# Ranking minibinder mutants against VF_1649

The target is UPF0352 protein VF_1649 from Aliivibrio fischeri.

Target sequence: MAITSKYSNKQIEQMLTEMVDVLDKHRAPADLSLMLVGNIATNVLNQEVPAEQRQIIAEKFAQALLSSLDKPKTH

Starting minibinder sequence: PNWERFMRNFIIALMQDLVEDSDEEIRREFRRLLEEEDPGELAEALLDFFEENFDDEEYSAHLKILKGFAN

Here is the predicted structure of the unmutated complex.
Amino acid sequence: MAITSKYSNKQIEQMLTEMVDVLDKHRAPADLSLMLVGNIATNVLNQEVPAEQRQIIAEKFAQALLSSLDKPKTH
Amino acid sequence: PNWERFMRNFIIALMQDLVEDSDEEIRREFRRLLEEEDPGELAEALLDFFEENFDDEEYSAHLKILKGFAN
């Protein structure tokens, strides 16, 4: 078994905090924030996922986003 | 936290793509594994499930992502 680095919860939370801090420092409104995050996700997919798997992985990423949204309140 | 919800949903979405074309026994086992709510434990269980049932080369991007989240 090859020794590989796994992402820890601490590492993930620290990196997420740093990314959000950048948006907060610049007072990025929602439209700018979504454009930035979308461009980064697109670049990661284009650079890191093989072309023949890229569409499928992008579709699953989008499914995860949709599944992760808070439900609307309907009371 | 929200990142744990996204991680769990992404892992599930990745495996559903593979499992959808599999036989009923494999699909039933997958549904049983989804009872695990902790994303890290789920990723570990799904990695074992992946290695038992699917070809690493054909789904290399799926495997790489799953390995990143496994405990």

Every structure and binding effect described here is a computational prediction, with no experimental measurement behind it.

## Mutant 1

What do F6L, A61E and H62Y do together? Binder F6 rests on target F61, A64 and L65, binder A61 on target Q53 and I57, and binder H62 on target I57.

Prediction: The ranking is about the same, and the starting design remains the parent sequence, the best so far. Leucine loses target L65, glutamate trades target I57 for P50, and tyrosine adds target I56. Gains and losses may cancel.

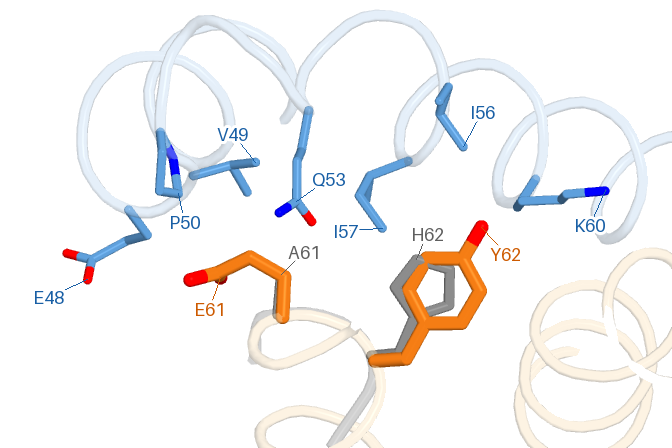
A61E and H62Y near target P50, Q53, I56 and I57, with old side chains gray, new ones orange and target residues blue. Here and below, any dashes link polar atoms that lie close in one sampled model; some don't hold up in repeat predictions, and the text doesn't count them.

## Mutant 2

Binder L14 lies against target K60, while binder G68 grazes target Y7. How do L14Y and G68I fare?

Prediction: The mutant ranks far lower and is set aside. It cannot be placed reliably on the target, so its contacts are unknown. Both edits add bulk, which may crowd the interface.

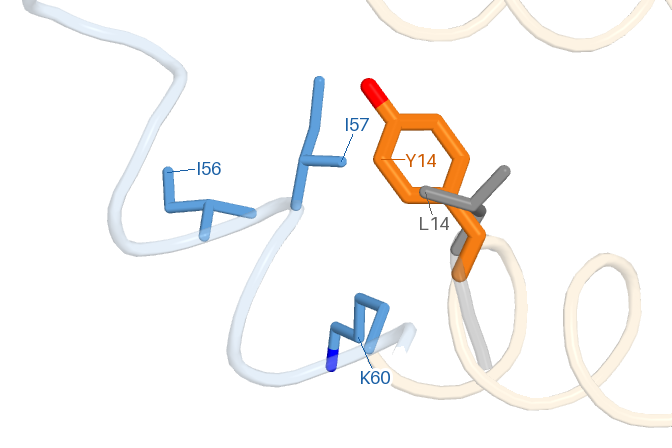
L14Y beside target I56, I57 and K60.

## Mutant 3

What follows from P1Q, L46A and K64R, at binder positions with no consistent target contact?

Prediction: Predicted affinity rises, and this becomes the parent sequence. Only the arginine gains a contact, a hydrogen bond to the backbone of target E48. That bond may help, but so might effects of the other edits within the binder.

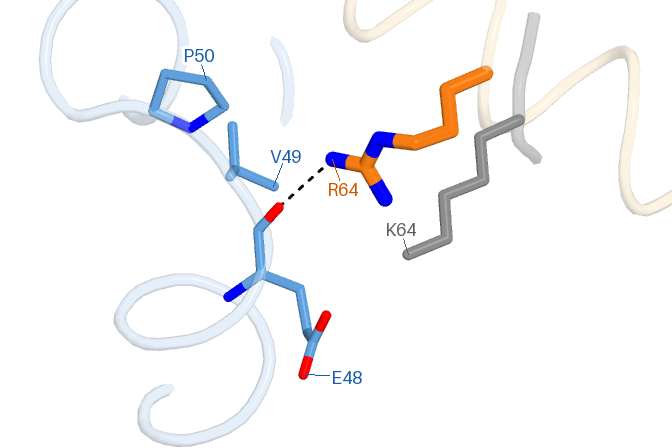
K64R beside target E48, V49 and P50.

## Mutant 4

How do F6L, A61E and H62Y behave in the new parent sequence? The original residues still meet target F61, A64 and L65 from binder helix 1, and target Q53 and I57 from helix 4.

Prediction: Predicted binding is essentially unchanged, so the edits are not kept. Leucine touches target A64 and S68, glutamate adds target V49, and tyrosine adds target I56. Extra packing by helix 4 may offset losses along helix 1, including hydrogen bonds to target Q63 and S68.

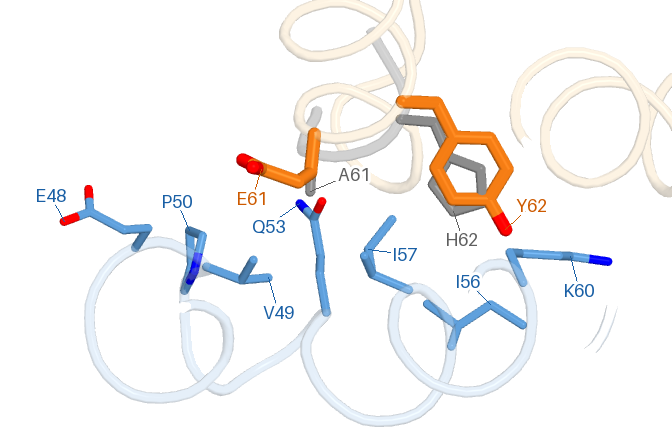
A61E and H62Y with target V49, Q53, I56 and I57.

## Mutant 5

Binder D56 has no regular partner on the target, and binder R64 bonds to the target E48 backbone. What happens with D56L and R64K?

Prediction: The mutant ranks about level with the parent sequence, which stays. Leucine makes no lasting contact, and lysine only brushes target E48. The arginine's bond thus seems dispensable, unless new contacts elsewhere, with target A2 and I3, compensate.

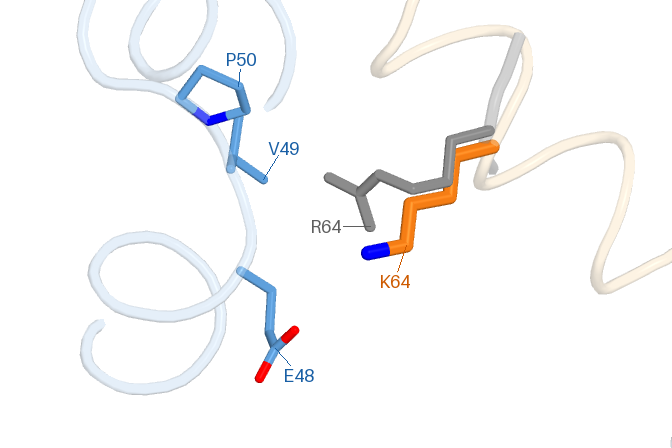
R64K near target E48, V49 and P50.

## Mutant 6

What is the effect of W3F and F10L? Binder W3 covers target N9, I12, E13 and L16, and binder F10 sits against target K60, F61 and A64.

Prediction: This is a poorer predicted binder and is dropped. Phenylalanine keeps the tryptophan's packing partners, but leucine no longer reaches target F61. Both side chains are smaller and probably bury less surface, though their separate costs are unknown.

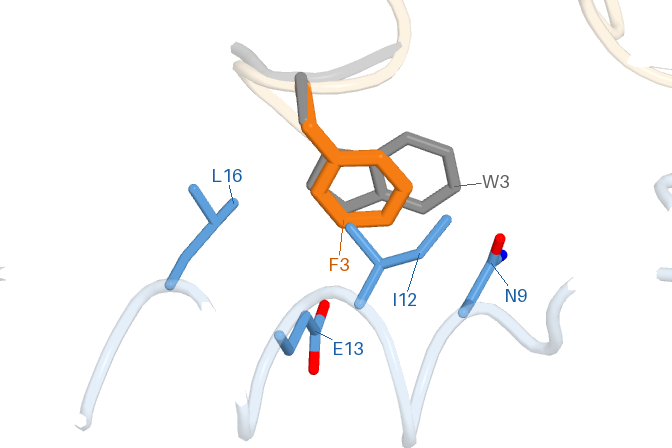
W3F against target N9, I12, E13 and L16.

## Mutant 7

What if F6L and A61E come with G40K? Binder G40 scarcely reaches target S5, binder F6 meets target F61, A64 and L65, and binder A61 meets target Q53 and I57.

Prediction: The mutant outperforms the parent sequence in silico by a wide margin and replaces it. From helix 3, the lysine hydrogen-bonds to target N9 and the backbone of target Y7. Leucine retains only target A64, and glutamate adds target P50. The lysine's long reach is a plausible cause, but H62Y, absent here, may have masked a benefit from the other two edits in mutants 1 and 4.

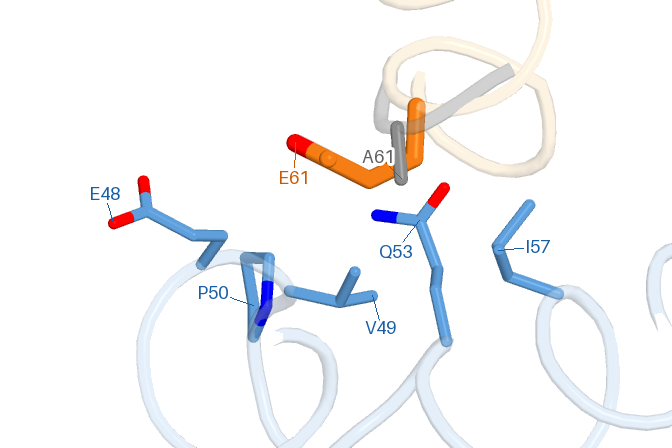
A61E among target P50, Q53 and I57.

## Mutant 8

Binder F10 contacts target K60, F61 and A64, whereas binder E24, in helix 2, has no stable target contact. Where do F10W and E24P rank?

Prediction: They rank far lower and are discarded. Tryptophan keeps the same partners, and although binder R64 loses its bond to target E48, the contacts hardly explain such a drop. Proline may disturb helix 2, or the larger ring may fit poorly.

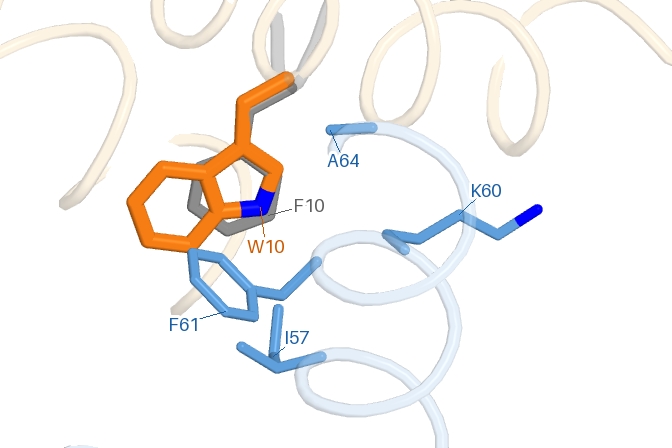
F10W beside target I57, K60, F61 and A64.

## Mutant 9

What comes of L6F, I11T and K40G? Binder L6 touches target A64, binder I11 has no consistent target partner, and binder K40 bonds to target Y7 and N9.

Prediction: The edits are predicted to diminish binding and are not carried forward. Phenylalanine regains target F61 and L65, while glycine gives up the lysine's bonds. This fits a useful role for binder K40, though the polar threonine could also weaken the binder's fold.

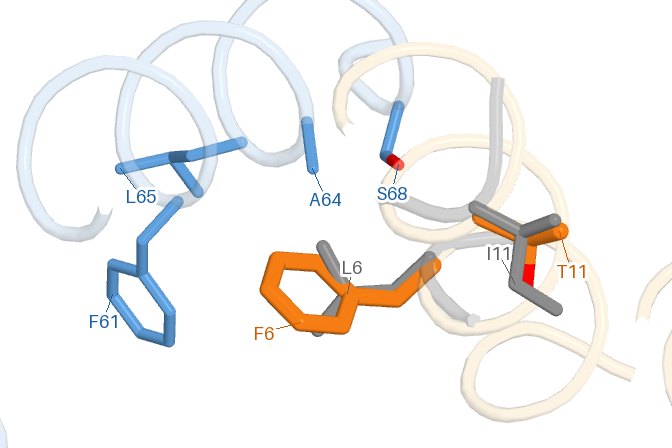
L6F and I11T with target F61, A64, L65 and S68.

## Mutant 10

Binder N9 lies against target A64 and hydrogen-bonds to target S68 and the S67 backbone, while binder R64 bonds to target E48. How does the design respond to N9Y and R64H?

Prediction: Predicted affinity falls sharply, and the parent sequence stands. No dependable bound arrangement emerges. Since binder position 64 tolerated lysine earlier, the likelier cause is a bulky ring displacing the asparagine's hydrogen bonds, though histidine may contribute.

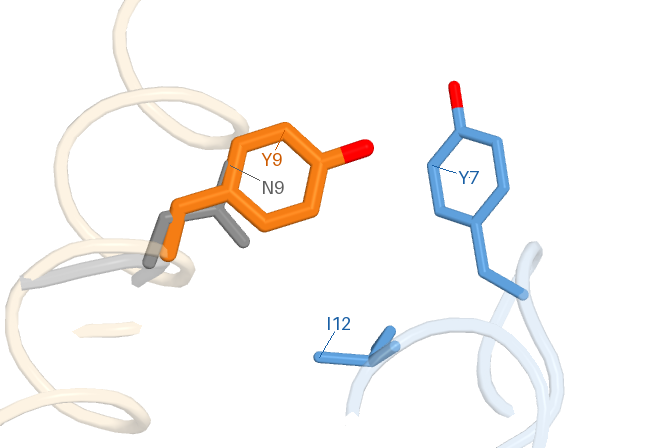
N9Y, with the old binder overlaid on the new pose and target Y7 and I12 drawn.

## Mutant 11

What do S60E, E61G and H62Y do to helix 4? Binder S60 bonds to target Q53, binder E61 lies along target P50, Q53 and I57, and binder H62 touches target I57.

Prediction: The mutant underperforms in silico and is not kept. The new glutamate touches target P50 instead of bonding to Q53, glycine keeps only its backbone bond to target Q53, and tyrosine spreads over target Q53, I56 and I57. Lost packing at binder position 61 and a more flexible helix may outweigh the additions.

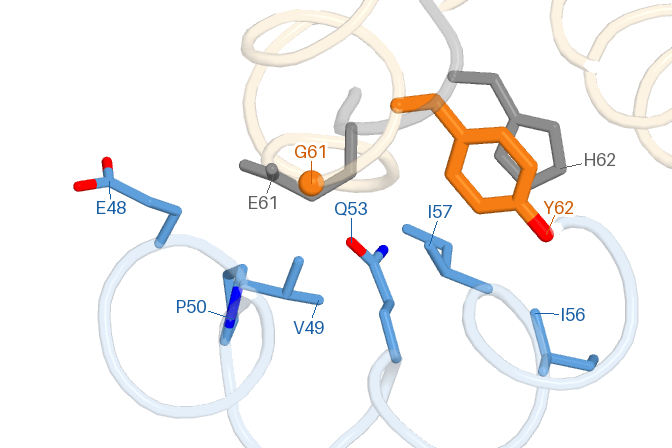
E61G and H62Y near target P50, Q53, I56 and I57.

## Mutant 12

Binder E58, in a loop, skims target Q53, and binder I65, in helix 4, rests on target I57. What results from E58Q and I65F?

Prediction: The pair is predicted to boost binding and joins the parent sequence. Glutamine stays peripheral, while phenylalanine spans target V49 and I57. Binder E61 also reaches target V49, and the backbone of binder K67 bonds to target K6. Fuller coverage of a hydrophobic patch is the likely reason, although neither edit is tested alone.

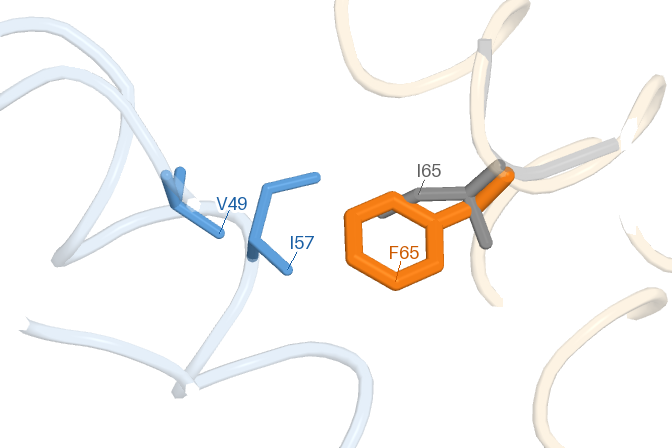
I65F beside target V49 and I57.

## Mutant 13

How do L6F, N9F and E61Y compare with the parent sequence? Binder L6 touches target A64, binder N9 bonds to target S67 and S68, and binder E61 contacts target V49, P50, Q53 and I57.

Prediction: This much poorer predicted binder is set aside. Binder F6 recovers target F61 and L65, but binder F9 packs against the target serines without hydrogen bonds. Tyrosine bonds to the target E48 backbone, losing target I57 and the bond to target Q53. As in mutant 10, removing the asparagine may be costly.

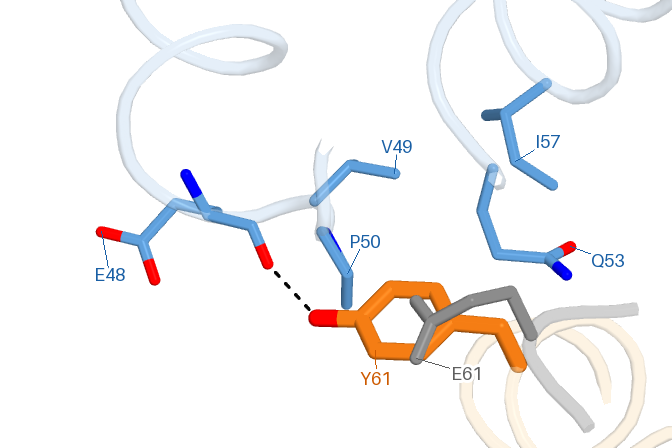
E61Y among target E48, V49, P50, Q53 and I57.

## Mutant 14

Binder W3 covers target N9, I12, E13 and L16, binder K40 bonds to target Y7 and N9, and binder Y59 grazes target Q53. What about W3V, K40L and Y59T?

Prediction: The ranking drops steeply, leaving the parent sequence in place. The modelled complex is too uncertain to read contacts from. Valine lacks tryptophan's broad face and leucine lacks lysine's amine, so two neighboring anchors may be lost at once.

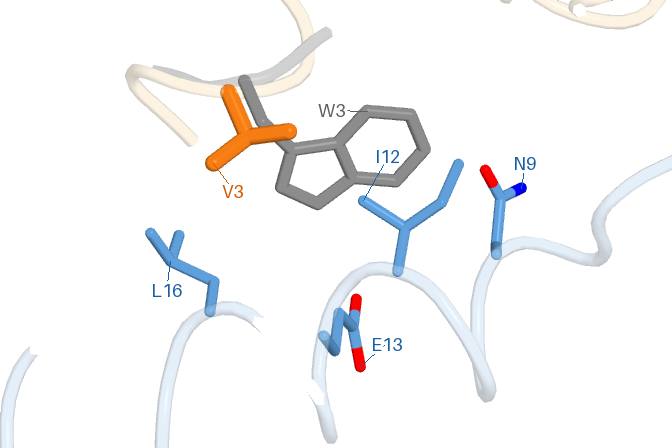
W3V with target N9, I12, E13 and L16.

## Mutant 15

What changes with F10L, K40S and E61A? Binder F10 meets target K60, F61 and A64, binder K40 engages target Y7 and N9, and binder E61 meets target V49, P50, Q53 and I57.

Prediction: A large fall in predicted affinity rules the edits out. Leucine loses target F61, serine bonds to target K6 in place of the lysine's partners, and alanine loses target V49 and P50. Shortening side chains at three separate patches probably has a cumulative cost.

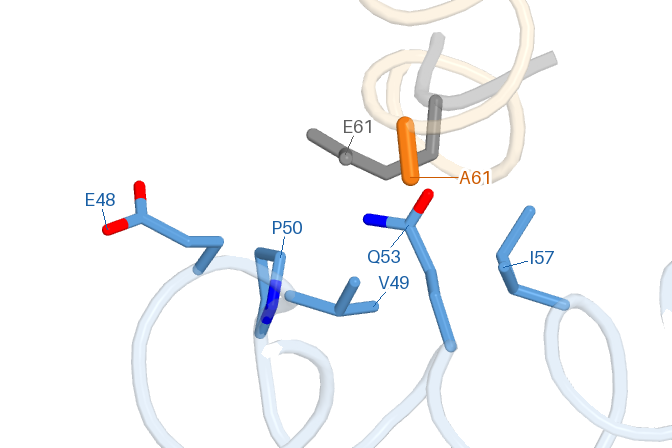
E61A near target V49, P50, Q53 and I57.

## Mutant 16

Binder L6 touches target A64, binder E57 brushes target Q53, and binder R64 bonds to target E48. How do L6G, E57D and R64G perform?

Prediction: They underperform heavily in silico and are dropped. With no trustworthy placement of the binder, contacts cannot explain the result. Glycines in helices 1 and 4 may loosen the fold as well as remove interface side chains.

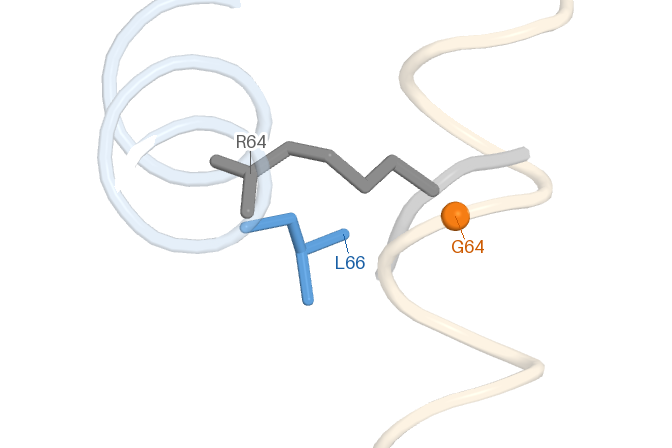
R64G, with the old binder superimposed on the new pose and target L66 drawn.

## Mutant 17

What happens when W3L accompanies H62Y? Binder W3 covers target N9, I12, E13 and L16 and hydrogen-bonds to that glutamate, while binder H62 touches target I57.

Prediction: The mutant ranks far lower, and the parent sequence is retained. Leucine reaches only target I12, tyrosine adds target I56, and binder K40 loses its bond to target N9. Because H62Y also appears in mutants with unchanged rankings, losing the tryptophan is the likelier cause.

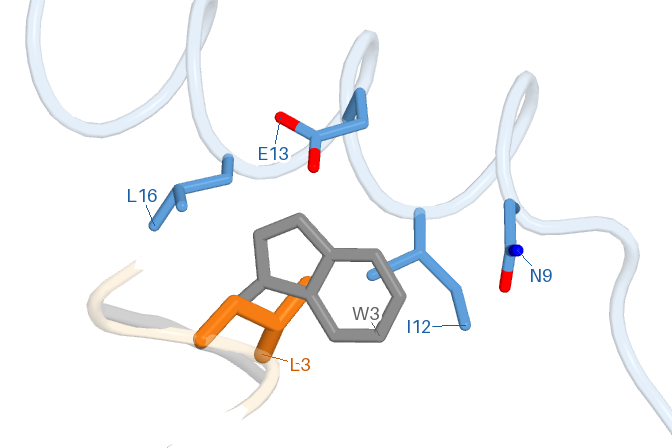
W3L beside target N9, I12, E13 and L16.

## What does this target want from a binder?

The best design is mutant 12, which ranks far higher than the start and has a confidently predicted interface. It carries P1Q, F6L, G40K, L46A, E58Q, A61E, K64R and I65F.

Final sequence: QNWERLMRNFIIALMQDLVEDSDEEIRREFRRLLEEEDPKELAEAALDFFEENFDDEQYSEHLRFLKGFAN

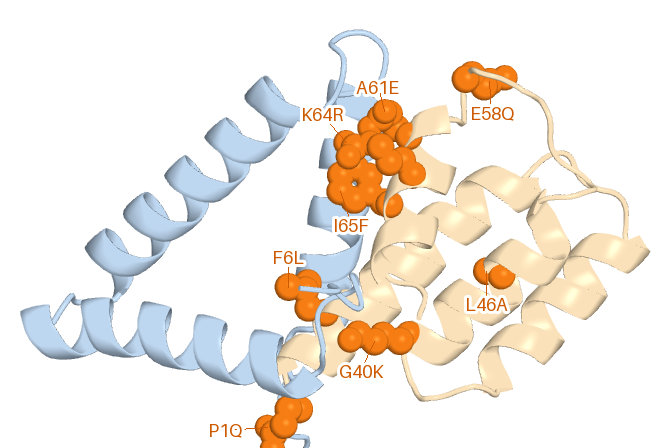
The final complex, with the target pale blue, the binder pale orange and side chains that differ from the start as orange spheres.

Because the edits come in groups, preferences at single positions are inferences. On binder helix 1, the predictions favor tryptophan at position 3 to cover target I12 and L16 and bond to target E13, asparagine at 9 to bond to target S67 and S68, and phenylalanine at 10 to reach target F61. Leucine appears sufficient at 6. Salt bridges from binder R5 to target D70 and binder D17 to target K60 flank this patch, though neither binder residue is varied.

On helix 3, the predictions favor a long hydrogen-bond donor, lysine, at binder position 40, facing target Y7 and N9. On helix 4, they favor glutamate at 61 and phenylalanine at 65, which together cover target V49, P50, Q53 and I57. Arginine and lysine seem about equally suitable at binder position 64.

The lower-ranked mutants suggest avoiding smaller side chains at binder positions 3, 10 and 40, aromatic rings at 9, added bulk at 14 and 68 together, and new glycines or prolines within helices.